Q: The target is a transcriptional regulator-like protein from Ignicoccus.

Target sequence: MLLRPHCEVAASEVLPSIRAAVVYYLSKHYNLSNYVIAKKIGTTASTVSNYLKDKRSKWDKVNEILNDPEASKLVKLMAKLIAEDKATPEDLSYLMCKTCRTLMRKWQKATCLPIPSF

Starting minibinder sequence: SKSESNEEALDDLEFLLDLIKDAEESGRSNPGSFFRVFLEDFDDDEENEELRKEFSKLLKQLDKAGNDKKAKKKIYKQMIELVKKYMEKAKESQ

Predicted complex (target, then binder):
Amino acid sequence: MLLRPHCEVAASEVLPSIRAAVVYYLSKHYNLSNYVIAKKIGTTASTVSNYLKDKRSKWDKVNEILNDPEASKLVKLMAKLIAEDKATPEDLSYLMCKTCRTLMRKWQKATCLPIPSF
Amino acid sequence: SKSESNEEALDDLEFLLDLIKDAEESGRSNPGSFFRVFLEDFDDDEENEELRKEFSKLLKQLDKAGNDKKAKKKIYKQMIELVKKYMEKAKESQ
């Protein structure tokens, strides 16, 4: 039996794209510098810079997220909470999880790891 | 155009409704601040100011309910009905 939930798949494939989309929106829409963004989300300016300079394939996913009617609203809401210093860990965790589930469904990825045959 | 603006308003209200239904089903203890933040982005017109005011009243009741899950579920249902009311207004305005 596989005891790996879909969040392990999401950690490698989907969550980085969502984080990049949030960081991008903070940078472009709210005009926040990398250092300000890093301070607000509890990371380094180098990490923020890496989100903004992702590989072409990851950038295509970021564009898809920001153009999706459901996911884009979730990303924009997370960005606004962060930009206004109103984000709580519970709210961001919920919104990140909801965004991930939405994208896993739309990208036709398994929402749960396969149960192995016995 | 007015029909395009109403379509966007309906999409935003449907998104809000989905978030409230998720909170109702899960019994989330900390629902409130992202609802307020989302509603802040609605256009500044009389109808949206009324919605924000009525919704804020329900959010205050939700905070005061503490750990009373039954009271919280009742308040979530009131929030759902409030959002549905404004969705109907948006449909009528086209």

A: Every structure discussed here, and every gain, loss or lack of change, is computed rather than measured.

Q: The first step changes the binder's loop residue Asn30 to Asp. What happens?

A: Predicted affinity stays about level, so the starting design remains the running best. Asn30 rests against target Glu90 and hydrogen-bonds to it, whereas Asp only grazes target Asp91. That hydrogen bond appears dispensable.

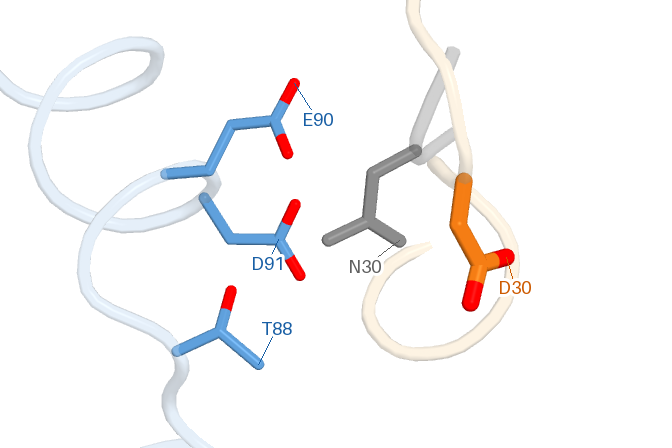
Asn30 to Asp, with the old side chain gray, the new one orange, and target Thr88, Glu90 and Asp91 blue. Throughout, dashed lines are the polar contacts of just the one model drawn; some don't hold up in repeat predictions, and the text doesn't count them.

Q: What about Asp22 to Asn in the binder's first helix, with Asp41 to Asn in its second?

A: The pair ranks far lower and is dropped. Asp22 hydrogen-bonds to target Tyr94 and forms a salt bridge with Lys98, while Asp41 pairs with target Lys80. The variant cannot be placed reliably. Removing both charges opposite lysines may be the cause, though neither mutation is isolated.

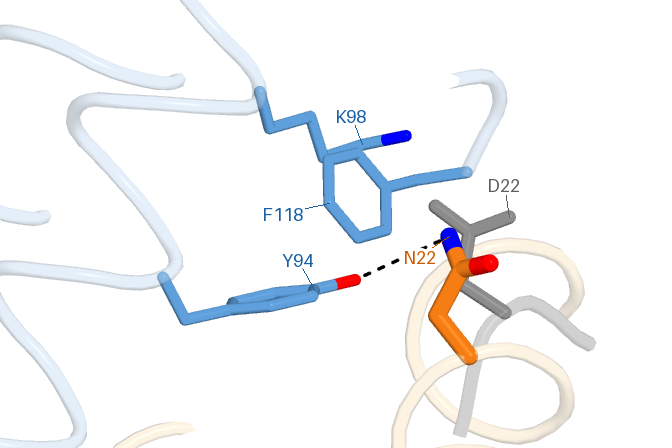
Asp22 to Asn, with target Tyr94 and Lys98.

Q: And Phe15 to Arg, in the first helix?

A: It is predicted to bind far worse, with no dependable binding position. Phe15 lies against target Lys73 and Leu74, where a positive charge probably suits neither the lysine nor the nonpolar leucine.

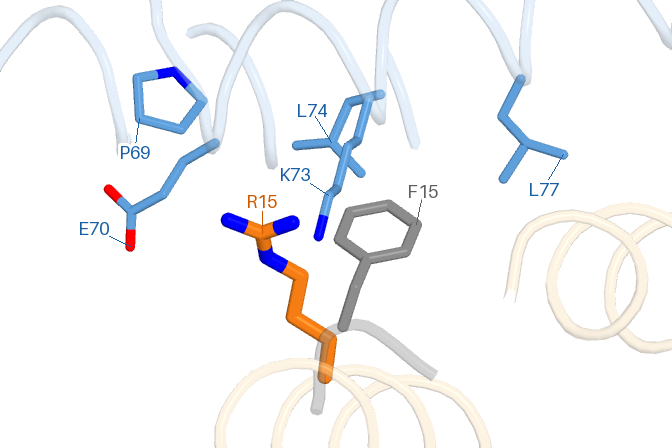
Phe15 to Arg, with target Lys73, Leu74 and Leu77.

Q: How about Phe15 to Leu, plus Phe38 to Val in the second helix?

A: The ranking hardly moves, and neither is kept. Leu15 makes less contact with target Lys73 and Leu74 than the ring does, but Val38 fits more closely against target Leu77, and binder Phe34 reaches target Leu95. These changes may offset each other.

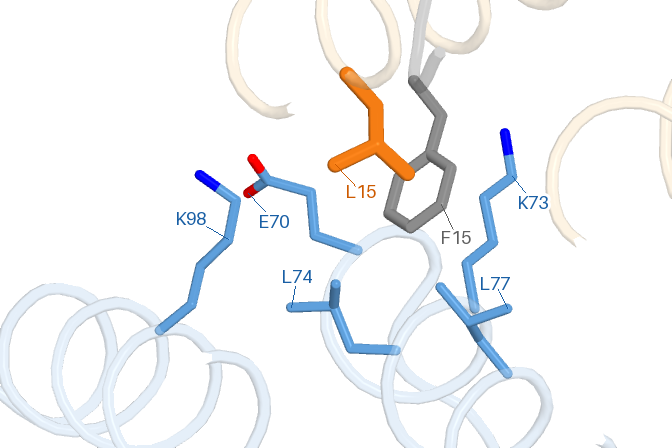
Phe15 to Leu, with target Lys73, Leu74 and Lys98.

Q: What if Asp11 to Glu, in the first helix, accompanies Asn30 to Asp?

A: The calculation is indifferent, so the starting design stays. Either acid at position 11 only brushes target Lys73, and Asp30 again gives up the hydrogen bond to target Glu90.

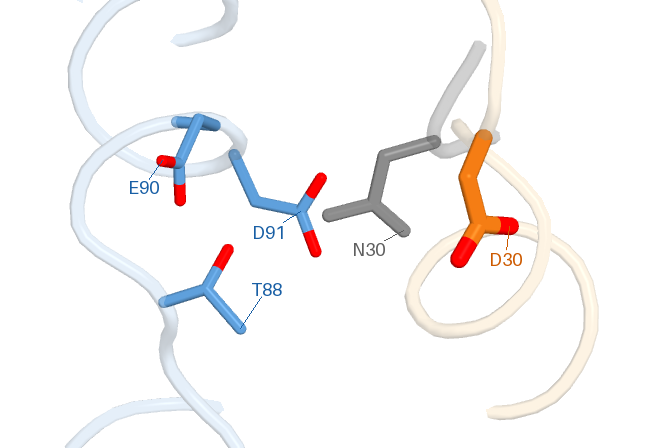
Asn30 to Asp, with target Glu90 and Asp91.

Q: What does Asp18 to Asn do in the first helix?

A: Predicted affinity is essentially unchanged, and Asp stays. The neutral amide loses the salt bridge to target Lys98 and finds no lasting partner, suggesting that this bridge contributes little.

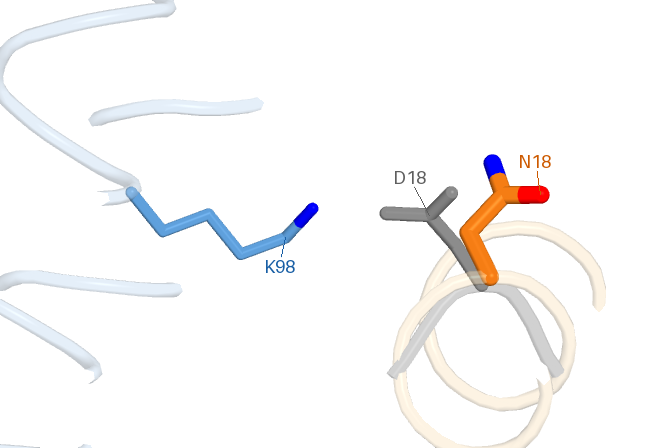
Asp18 to Asn, with target Lys98.

Q: And Ser26 to Arg, further along that helix?

A: This is predicted to bind better and becomes the running best. Serine has no stable contact, while arginine reaches target Tyr94 and Arg101. Its packing seems to outweigh the nearby like charge. Binder Arg28 also gains a hydrogen bond to the backbone of target Glu90, and binder Asp22 switches its salt bridge from target Lys98 to Arg101.

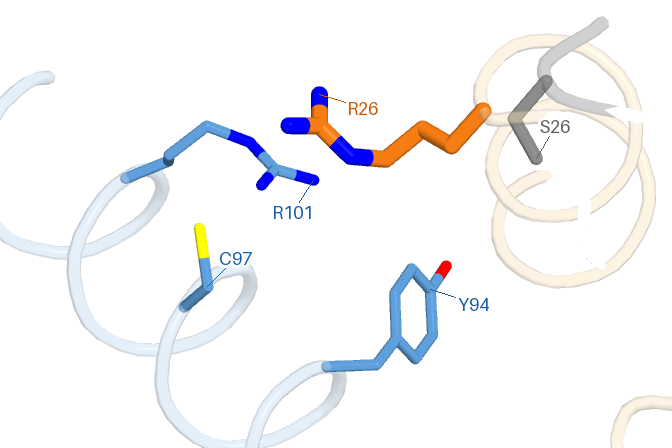
Ser26 to Arg, with target Tyr94, Cys97 and Arg101.

Q: With Arg26 in place, how do Phe15 to Tyr and Phe34 to Arg fare?

A: They are strongly disfavored by the calculation, and the binder's placement becomes uncertain. Phe15 covers target Lys73 and Leu74, while Phe34, in the second helix, meets target Leu77, Leu81, Asp91 and Tyr94. Adding polarity beside those leucines is a plausible cause, but this step cannot divide the blame.

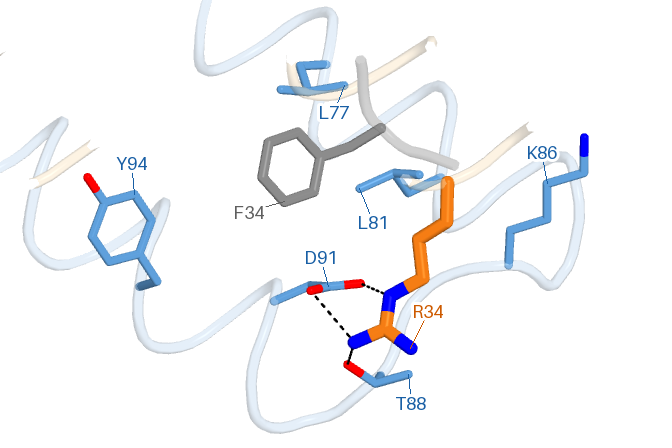
Phe34 to Arg, with target Leu77, Leu81, Asp91 and Tyr94.

Q: What about Phe38 to Gln?

A: Predicted affinity decreases sharply. Both side chains only skim target Leu77, so direct contacts do not explain the size of the drop. Elsewhere, binder Asp22 and Arg26 lose their interactions with target Arg101. A polar group here may unsettle the binder's own packing.

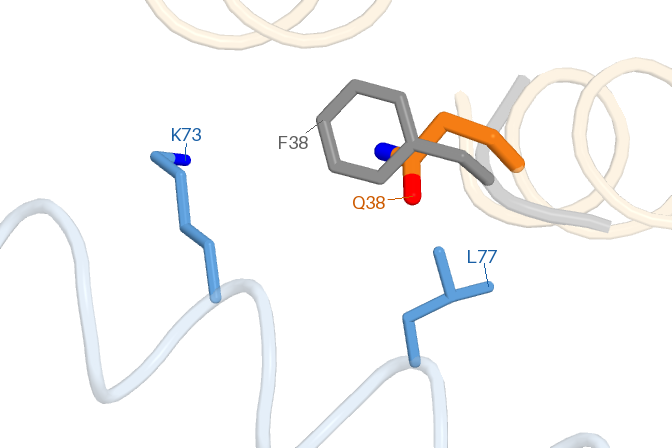
Phe38 to Gln, with target Lys73 and Leu77.

Q: And Asp22 to Tyr?

A: The modelled interface deteriorates. Tyrosine hydrogen-bonds to target Asp91 but sacrifices the salt bridge to Arg101 and the hydrogen bond to Tyr94. The binder shifts, gaining some contacts while its Phe15, Leu19 and Arg26 leave target Lys73, Lys98 and Tyr94, respectively. A small acid seems to fit better.

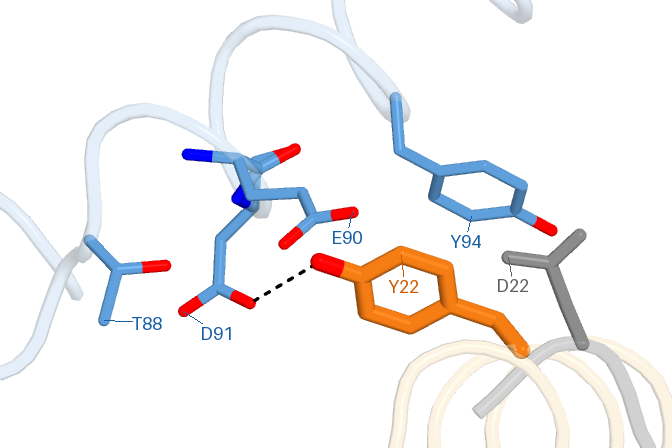
Asp22 to Tyr, with the old binder laid onto the new pose and target Glu90, Asp91 and Tyr94 shown.

Q: What does Phe34 to Arg do alone?

A: It ranks lower. Arginine forms a salt bridge with target Asp91 and stays against Tyr94, but abandons target Leu77 and Leu81. The new charge pair apparently cannot replace the lost nonpolar contact.

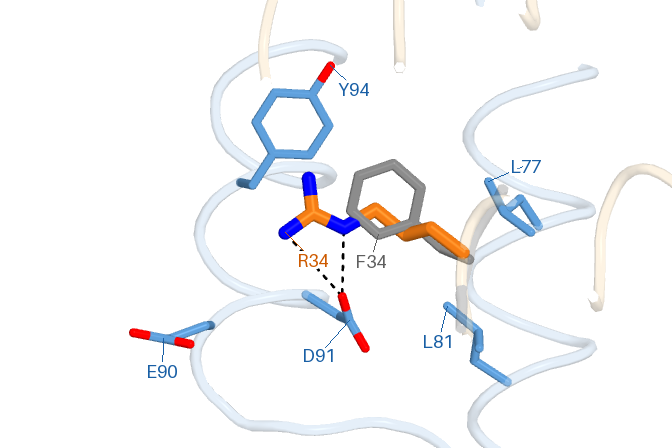
Phe34 to Arg, with target Leu77, Leu81 and Asp91.

Q: How about Phe15 to Leu, with Glu40 to Gln in the second helix?

A: The pair is predicted to bind much worse. Leu15 keeps target Leu74 but loses Lys73. Gln40 trades salt bridges with target Lys80 and Lys86 for a hydrogen bond to Lys80. Binder Asp22 and Arg26 also lose their hold on target Arg101. Either mutation, or their combination, could be responsible.

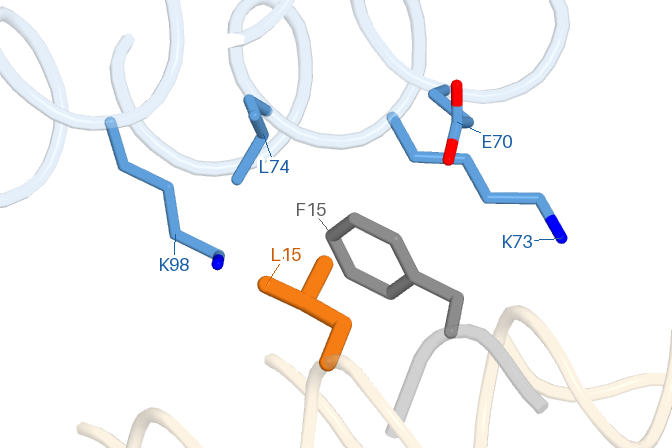
Phe15 to Leu, with target Lys73 and Leu74.

Q: What about Leu19 to Met in the first helix, together with Asp41 to Ile?

A: Predicted affinity decreases greatly, and no trustworthy arrangement emerges. Leu19 sits against target Tyr94 and Lys98, and Asp41 pairs with target Lys80. Methionine changes the shape and isoleucine cannot make a salt bridge, but their separate effects are unknown.

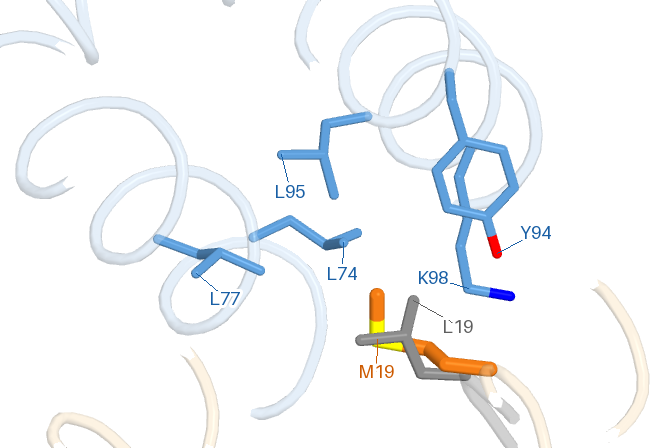
Leu19 to Met, with target Tyr94, Leu95 and Lys98.

Q: And Leu19 to Ile alone?

A: The calculation disfavors it. Isoleucine scarcely reaches target Tyr94 and Lys98, and binder Arg26 also comes off that tyrosine. Since isoleucine is similarly nonpolar but branches nearer the backbone, shape probably matters here.

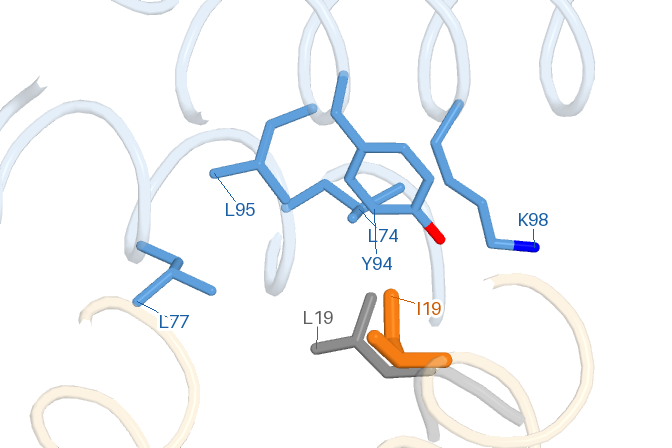
Leu19 to Ile, with target Tyr94 and Lys98.

Q: What about Leu19 to Asp?

A: That ranks far lower, with no reliable docking. Although target Lys98 offers an opposite charge, a short acid presumably cannot replace leucine's packing against that lysine and target Tyr94.

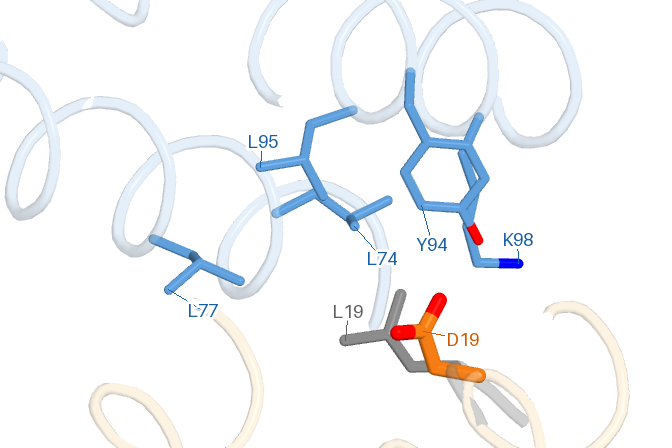
Leu19 to Asp, laid onto the earlier design's pose, with target Tyr94, Leu95 and Lys98.

Q: How does Pro31 to Ala fare, at the start of the second helix?

A: It is predicted to bind worse. Proline touches target Asp91 only lightly, and alanine makes no lasting contact. Yet binder Arg26 loses its packing and Arg28 its hydrogen bond to target Glu90, so the rigid proline may help position the preceding loop.

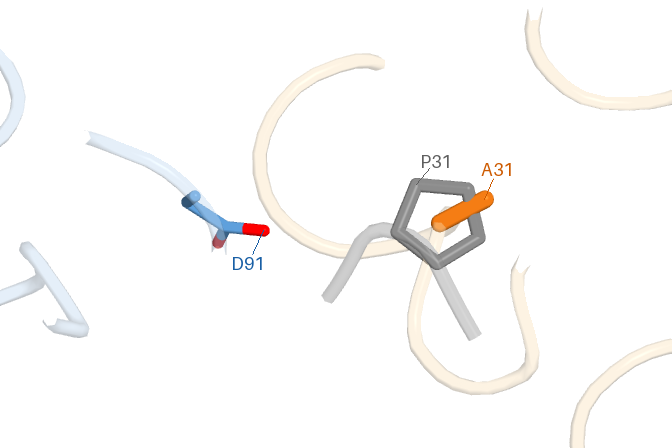
Pro31 to Ala, with target Asp91.

Q: The running best still carries only Ser26 to Arg. What if Arg28 to Tyr, in the loop, and Phe34 to Val are added?

A: The modelled interface improves, and both join the running best. Tyr28 replaces a salt bridge to target Asp91 with a hydrogen bond and lies against target Glu90, Asp91 and Tyr94. Val34 leaves target Leu77, Leu81 and Tyr94, keeps Asp91 and finds a nonpolar partner in Leu95. Binder Ser29 adds a backbone hydrogen bond to target Glu90. Neither mutation can be credited alone.

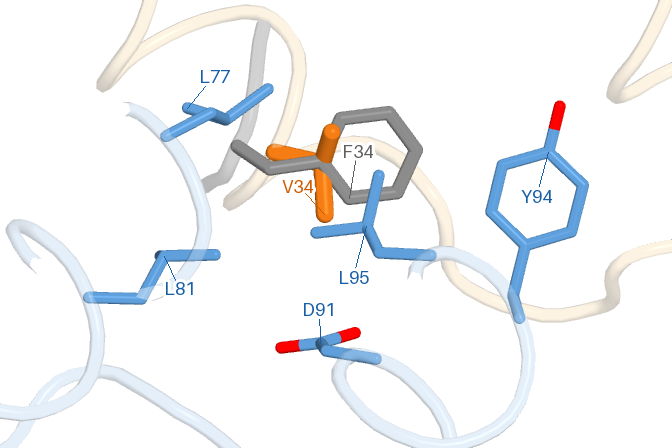
Phe34 to Val, with target Leu77, Leu81, Asp91 and Leu95.

Q: And Phe38 to Ala with Glu40 to His?

A: The design ranks about the same, so neither is kept. Ala38 preserves packing against target Leu77, while His40 loses the salt bridges to target Lys80 and Lys86. Binder Ser29 loses its hydrogen bond, but Tyr28 gains others to the backbone of target Glu90 and Asp91, which may compensate.

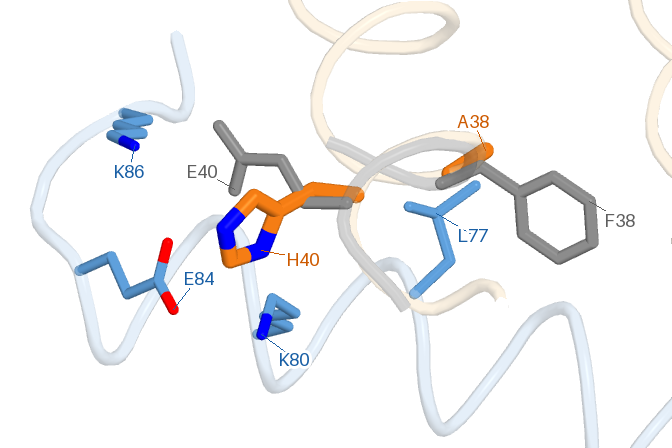
Glu40 to His and Phe38 to Ala, with target Leu77, Lys80, Glu84 and Lys86.

Q: Which design is best overall?

A: The one carrying Ser26 to Arg, Arg28 to Tyr and Phe34 to Val. It is predicted to bind far better than the start, with a confidently modelled interface.

Final sequence: SKSESNEEALDDLEFLLDLIKDAEERGYSNPGSVFRVFLEDFDDDEENEELRKEFSKLLKQLDKAGNDKKAKKKIYKQMIELVKKYMEKAKESQ

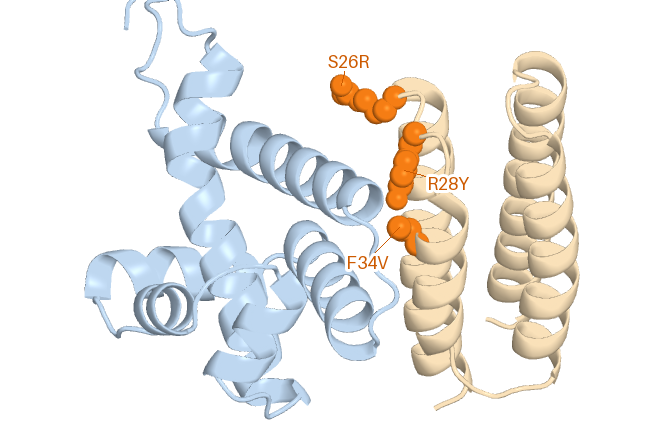
The final complex, with the target pale blue, the binder pale orange and the mutated side chains as orange spheres.

Q: What does this target want from a binder?

A: The predictions favor packing around target Tyr94, with a long arginine at binder position 26, a small acid at 22, and Tyr28 in combination with Val34. They also favor nonpolar binder side chains: Phe15 against target Lys73 and Leu74, Leu19 against Lys98, and positions 34, 37 and 38 over the target's other leucines. Positions 34 and 38 accept smaller nonpolar residues, at least in the pairs tried, and Pro31 is worth retaining.

Binder Glu40 and Asp41 complement target lysines, although both are changed only in pairs, and Glu40 can be replaced in one without a predicted cost. The calculations argue against arginine at 15 or 34, isoleucine or aspartate at 19, tyrosine at 22 and glutamine at 38.